# Side-chain changes in a nanobody modelled against a Psychrobacter surface-adhesin E family protein

Target sequence: MTRLLVFSLVLCSAQAYAAKWVQLADDDDSSFYIDIDSVRSISPYLVGSSSTDRYLSVFSRIDFNDGARLSSGEAYTHTIQYNYINCDMGSYFVKSFRMYNNREVVASDDYTIEDESEFKIAYPTTPPDDIIKTICV

Starting nanobody, numbered sequentially along its chain: EVKLVESGGGLVQPGGSLRLSCAASGSPYSLYKMGWYRQTPGKQRDLVADISSRGSTKYGDSVKGRFTISRDNTKNTVYLQMNSLKPEDTAVYYCYGSFLALNLYWGQGTQVTVSS

Predicted structure:
């Protein structure tokens, strides 16, 4: 009884989150996605801002059709980025990324942000602009 | 710090040609895409062309058939051959490089002027 109840509660907890990748762009070599269900409002405090701007976070992904290689020669198949978006300024900051060879992380980094001046402008028709046009509605 | 250095801009007559170059340095990771955007005063920055490290290319509609992008991965350098230039091609041309779709690096821009 208790083991079945715990197992059932674990199964309910395990259904909490699943990525919903929506394709925003592609070319012959790669496809670019966001996880539309990962979009969250974030506090301006997290980016050192006192503004009333609308800040969001979102995961993005690139799949490489035939894989790709680092300058070291190490192979990877896809990348996932965690991004902060300023919807009012049309700007963004890549907070972190992971590069995968299938399920193995082959490279990663996390960036400390001190304040909103570290956000970059999302120029029209660039991938960050595609994200903004999709989620900042 | 990643640095992108553009060269090859200038003044040219309609129907003429120019070749732009952009060399990247200082990146701890290979740039997946390199390319060019352009901007005229009062307008948004538009894609001209980009090329992946595997050679896959994309062109803006207004330049297809006239411009050719190429890349030398051993020099981390991208080239834009611009033929049959028109007055509407007059703009500042910005080199860009992308590590991941969102890690974009930009050059300072080079002026191209197509005028009689």
């Amino acid at each position: 009884m208790t083991r079945l109840l715990v197992f059932s509660l674990v199964l309910c907890s395990a259904q909490a989150y699943a990525a919903k990748w929506v394709q925003l762009a592609d070319d012959d070599d790669s496809s670019f996605y966001i996880d539309i269900d990962s979009v969250r409002s974030i506090s301006p405090y997290l980016v050192g801002s006192s503004s009333t701007d609308r800040y969001l976070s979102v995961f993005s992904r690139i799949d490489f059709n035939d894989g790709a290689r680092l300058s070291s020669g190490e192979a990877y198949t896809h990348t996932i980025q965690y991004n902060y978006i300023n919807c009012d300024m049309g700007s963004y900051f890549v907070k972190s990324f992971r590069m995968y060879n299938n399920r193995e992380v082959v490279a990663s980094d996390d960036y400390t942000i001190e304040d909103e001046s570290e956000f970059k402008i999302a120029y029209p028709t660039t991938p960050p602009d595609d994200i903004i046009k999709t989620i900042c509605v | 710090e990643v640095k992108l250095v553009e060269s090859g801009g200038g003044l040219v007559q309609p129907g003429g040609s120019l070749r732009l170059s952009c060399a990247a340095s200082g990146s701890p990771y290979s740039l997946y895409k390199m390319g060019w955007y352009r901007q005229t005063p009062g307008k948004q920055r538009d894609l001209v062309a980009d090329i992946s490290s595997r050679g896959s290319t994309k062109y803006g509609d207004s330049v297809k058939g006239r411009f050719t992008i190429s890349r030398d991965n051993t020099k981390n350098t991208v080239y834009l051959q611009m033929n049959s230039l028109k007055p509407e091609d007059t703009a500042v041309y910005y080199c860009y490089g992308s590590f991941l779709a969102l890690n974009l690096y930009w050059g300072q821009g080079t002026q191209v002027t197509v005028s009689s």

The site on this Psychrobacter adhesin-family protein comprised a strand surface bearing F32, Y92 and F97, loops carrying D29 and S71, and the stretch from Y123 to I131. All structures and reported effects came from computational prediction, not measurement. Each variant was compared with the working design, the best one up to that point.

## 1. L104H

Binder L104, in CDR3, lay against target T126 and P128. For the L104H variant, predicted affinity declined. No reliable pose emerged, so the cause was uncertain, although polar histidine may have suited the proline surface poorly.

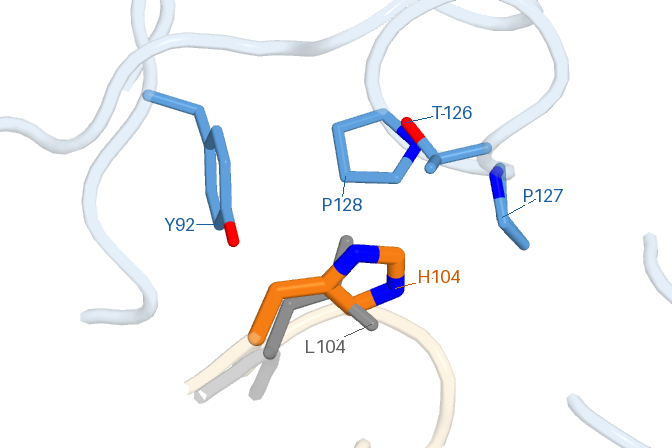
L104H beside target Y92, T126, P127 and P128, with the old side chain gray, the new orange and target residues blue. These views use one predicted model apiece and draw its polar contacts as dashes; the description keeps to bonds found in a majority of the models.

## 2. A101V

Binder A101, in CDR3, touched target F32, I62 and P127. A101V appeared inconsequential for predicted binding and was not kept. Valine reached I62 and P127 but not F32, so its extra bulk apparently added little.

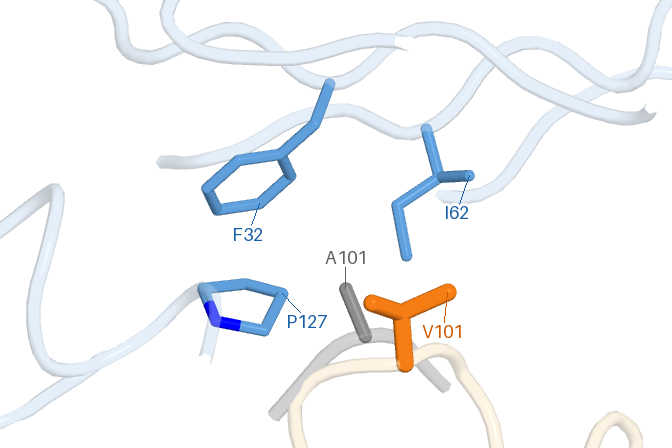
A101V with target F32, I62 and P127.

## 3. S30G

Binder S30, in CDR1, hydrogen-bonded to the backbone of target S71. With S30G, predicted binding improved, and this became the working design. Glycine only grazed S71, but binder Y29 gained a backbone-to-backbone hydrogen bond with it and contact with target A107. Removing the side chain probably let the two main chains fit together better.

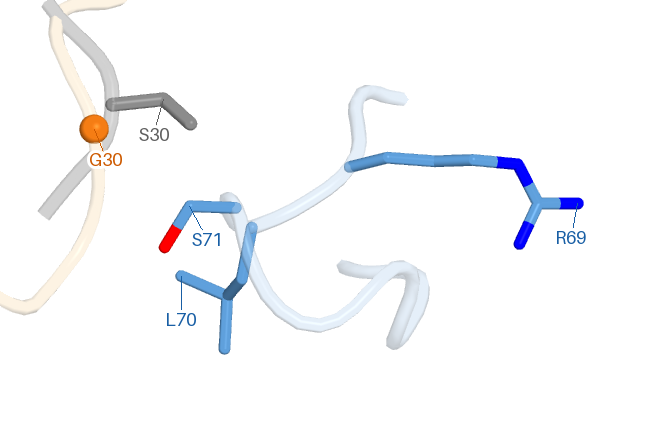
S30G with target R69, L70 and S71.

## 4. A101G

This change removed the methyl group facing target F32, I62 and P127. Here A101G kept predicted binding steady and was not retained. The pose shifted, leaving glycine marginal contacts, while binder K33 switched its salt bridge from target D27 to D29. The methyl seemed dispensable.

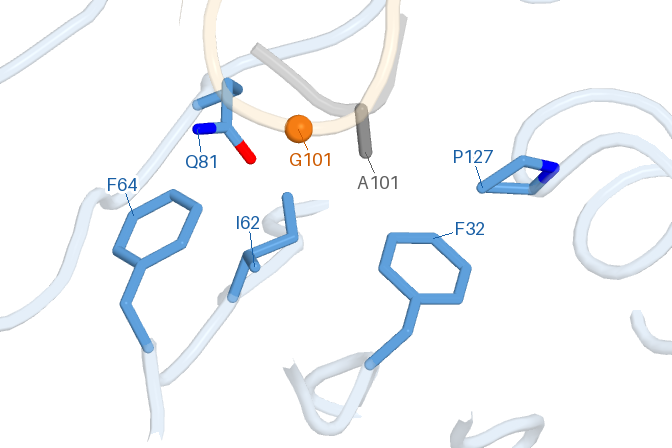
A101G with target F32, I62, F64 and P127.

## 5. P28L

Binder P28, in CDR1, hydrogen-bonded to target S71 through its backbone. According to the prediction, P28L bound much like the working design, which stood. Leucine preserved the bond, as might be expected of a main-chain interaction.

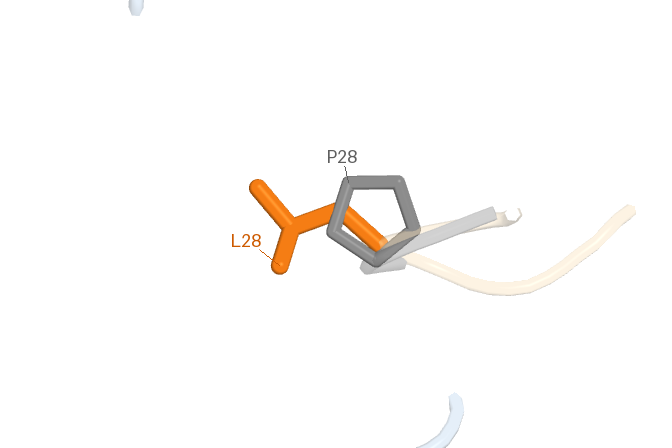
P28L, with no target residue near enough to draw.

## 6. L102K

Binder L102, in CDR3, nestled among target F32, N83, Y92, P128 and I131, its backbone hydrogen-bonded to Y92. For the L102K variant, computed affinity declined. The pose moved, and lysine touched only P127. This largely hydrophobic pocket probably could not accommodate a charge.

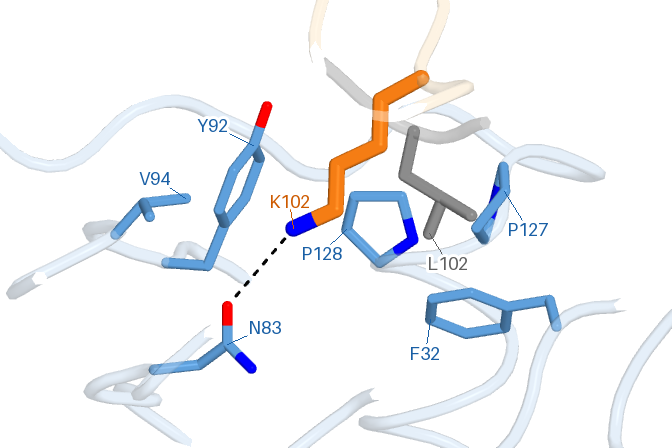
L102K near target F32, N83, Y92 and P127, with the old binder superimposed on the new pose.

## 7. G30Y

Binder G30 made only slight contact with target S71. G30Y appeared detrimental to predicted binding. Tyrosine rested against S71, but binder Y29 lost its backbone bond to that residue and its contact with target A107. These were interactions that glycine had brought, suggesting that a side chain here obstructed the fit.

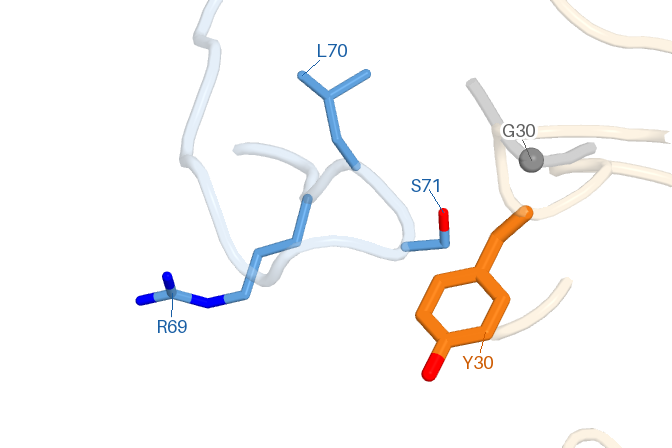
G30Y with target R69, L70 and S71.

## 8. A101Y

A large aromatic residue replaced binder A101 beside target F32, I62 and P127. The modelled result for A101Y was that binding held steady, and alanine stayed. Tyrosine kept those contacts and hydrogen-bonded to target S30, but binder L102 lost packing against target N83 and Y92. Gains and losses may have cancelled.

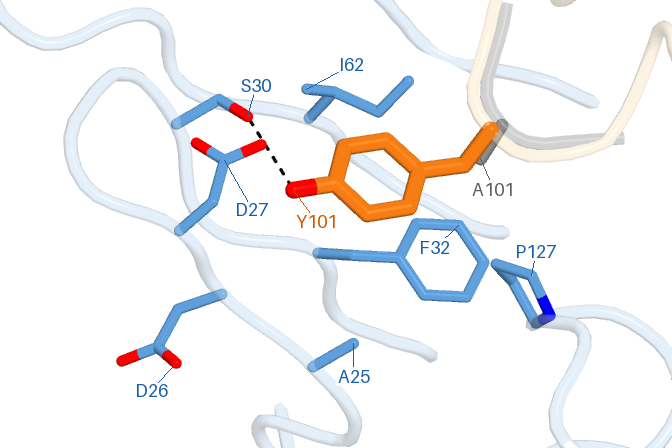
A101Y with target S30, F32, I62 and P127.

## 9. Y29L

Binder Y29, in CDR1, lay against target L70, F97 and A107 and shared a backbone bond with S71. Here Y29L sharply lowered predicted binding. Leucine found no stable contact, and neighbouring binder P28 and Y32 also lost interactions. The broad aromatic ring probably anchored the whole loop.

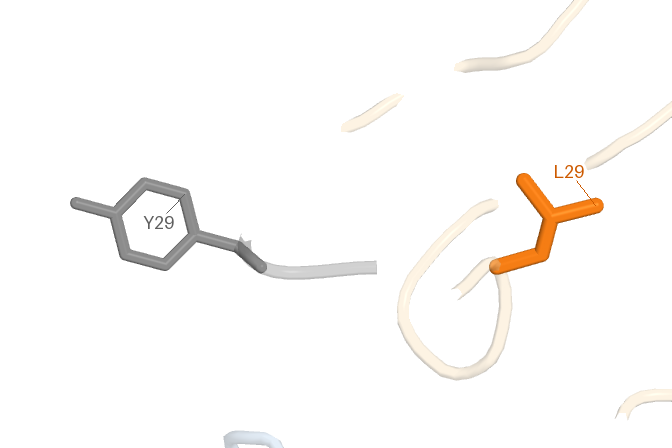
Y29L, with the old binder superimposed on the new pose and no target residue near enough to draw.

## 10. S52A

Binder S52, in CDR2, hydrogen-bonded to target D29. According to the prediction, S52A bound less well than the working design. Alanine scarcely reached D29, and binder Y32 also lost its bond to that aspartate. The hydroxyl likely supported a small polar network around the carboxylate.

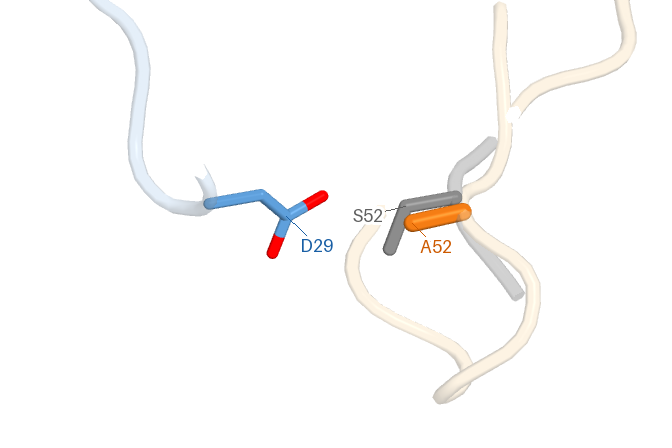
S52A with target D29.

## 11. P28Y, R54K and A101G

Binder P28 bonded through its backbone to target S71, and A101 touched target F32, I62 and P127. Binder R54, in CDR2, contacted target D29 and formed a salt bridge with D66. For the combined variant, predicted affinity improved, and all three changes entered the working design.

Binder Y28 kept the backbone bond, K54 hydrogen-bonded to the target G67 backbone, and G101 made little contact. Binder Y29 gained a hydrogen bond to target D109. No single change could be credited, and A101G alone had been neutral.

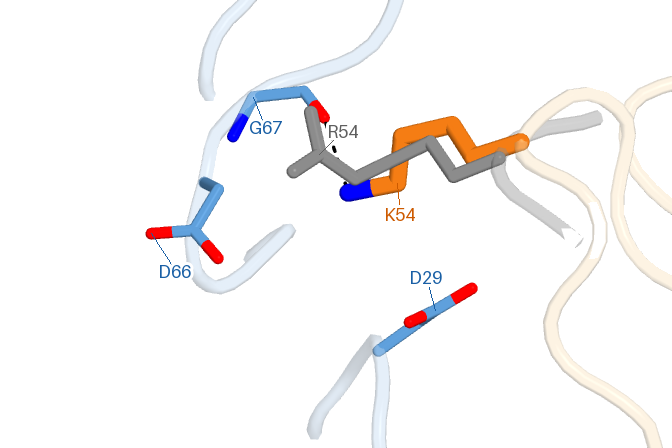
R54K with target D29, D66 and G67.

## 12. L100N

Binder L100, in CDR3, contacted target T79, Q81, F97 and M99. L100N appeared strongly beneficial to predicted binding and was carried forward. Asparagine retained only polar T79 and Q81, which plausibly suited an amide. Binder Y29 now reached target M99, and backbone bonding to target S71 shifted from binder Y29 to S27 and Y28. The smaller residue may have let CDR1 resettle, though the contacts did not fully explain so large a gain.

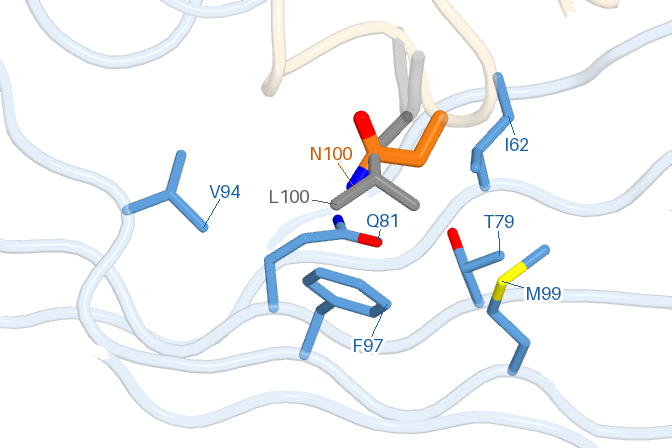
L100N with target T79, Q81, F97 and M99.

## 13. K54R

In the working design, binder K54 now touched target D66 and hydrogen-bonded to its backbone. With K54R, modelled binding held steady, and lysine stayed. Arginine made the same contacts, suggesting that the two were interchangeable here.

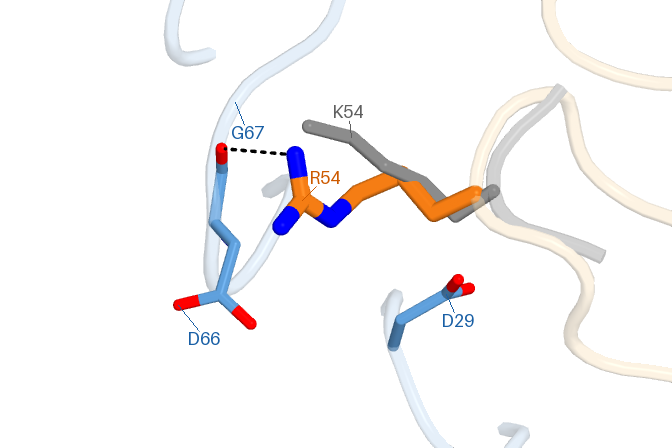
K54R with target D29, D66 and G67.

## 14. K54N

This change shortened and neutralised the binder side chain contacting target D66. Here K54N left predicted binding about level and was not adopted. Asparagine hydrogen-bonded to the target G67 backbone instead, so positive charge seemed unnecessary.

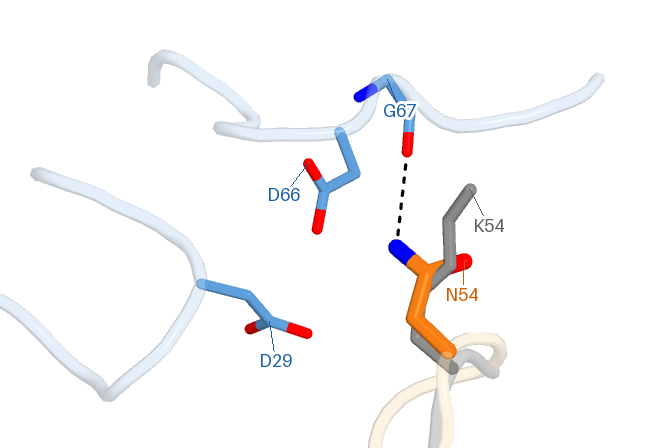
K54N with target D29, D66 and G67.

## 15. F99P

Binder F99, in CDR3, lay against target F97 and M99, its backbone hydrogen-bonded to target Y76. According to the prediction, F99P bound far worse than the working design. The hydrogen bond survived but the packing vanished, implicating loss of the aromatic ring. Proline may also have constrained the loop.

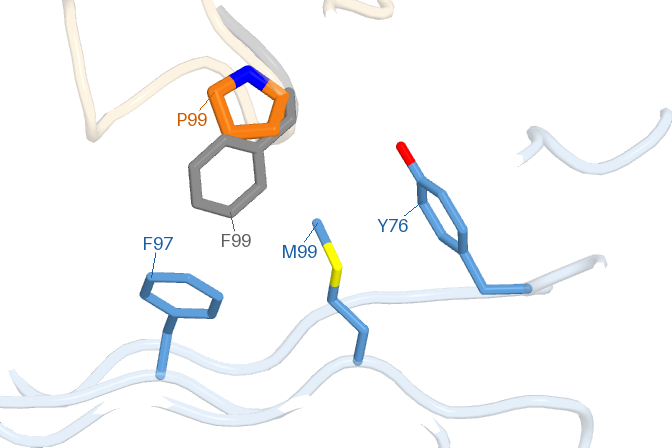
F99P with target Y76, F97 and M99.

## 16. Y32F, F99V and L102S

Binder Y32, in CDR1, hydrogen-bonded to target D29 and touched F64 and A68. Binder F99 covered target F97 and M99, while L102 contacted target F32, Q81, Y92 and P128. For this triple variant, predicted affinity declined, and the changes were discarded.

The new phenylalanine kept its packing but lost the hydrogen bonds, and valine merely brushed target Y76. Serine bonded to target Q81 but left Y92 and P128. Each loss could have contributed, and their effects could not be separated.

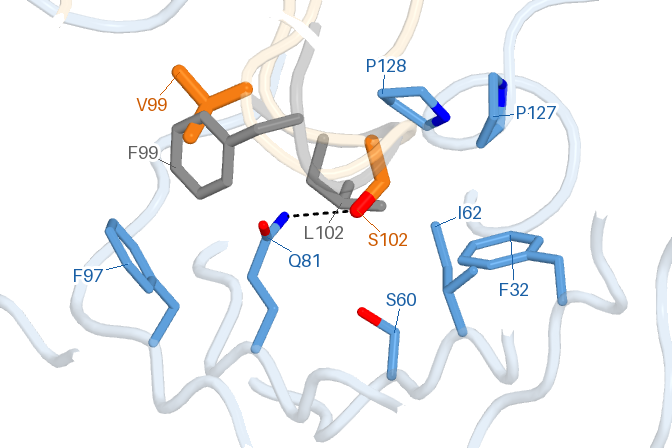
L102S and F99V with target F32, Q81, F97, P127 and P128.

## The resulting design

Variant 12 was the best overall, carrying P28Y, S30G, R54K, L100N and A101G. It had a confidently modelled interface and was predicted to bind far better than the starting nanobody.

Final sequence: EVKLVESGGGLVQPGGSLRLSCAASGSYYGLYKMGWYRQTPGKQRDLVADISSKGSTKYGDSVKGRFTISRDNTKNTVYLQMNSLKPEDTAVYYCYGSFNGLNLYWGQGTQVTVSS

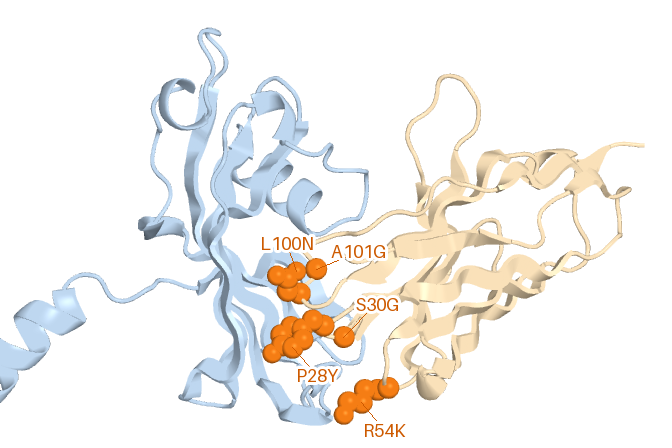
The final complex, with the target pale blue, the binder pale orange and the side chains that differ from the start as orange spheres.

## What the target favoured

The predictions favoured aromatic binder residues at 29 and 99 against target F97 and M99, and leucines at 102, in the F32/Y92 pocket, and 104, beside T126. Near target S71 they favoured glycine at binder 30, which probably eased backbone pairing. Polar partners suited polar target residues: binder N100 beside T79 and Q81, and the hydroxyls of S52 and, less certainly, Y32 at D29.

Binder positions 28, 54 and 101 tolerated varied side chains. The predictions argued against bulk at 30, charge at 102, histidine at 104, and removing either the hydroxyl at 52 or the aromatic rings at 29 and 99.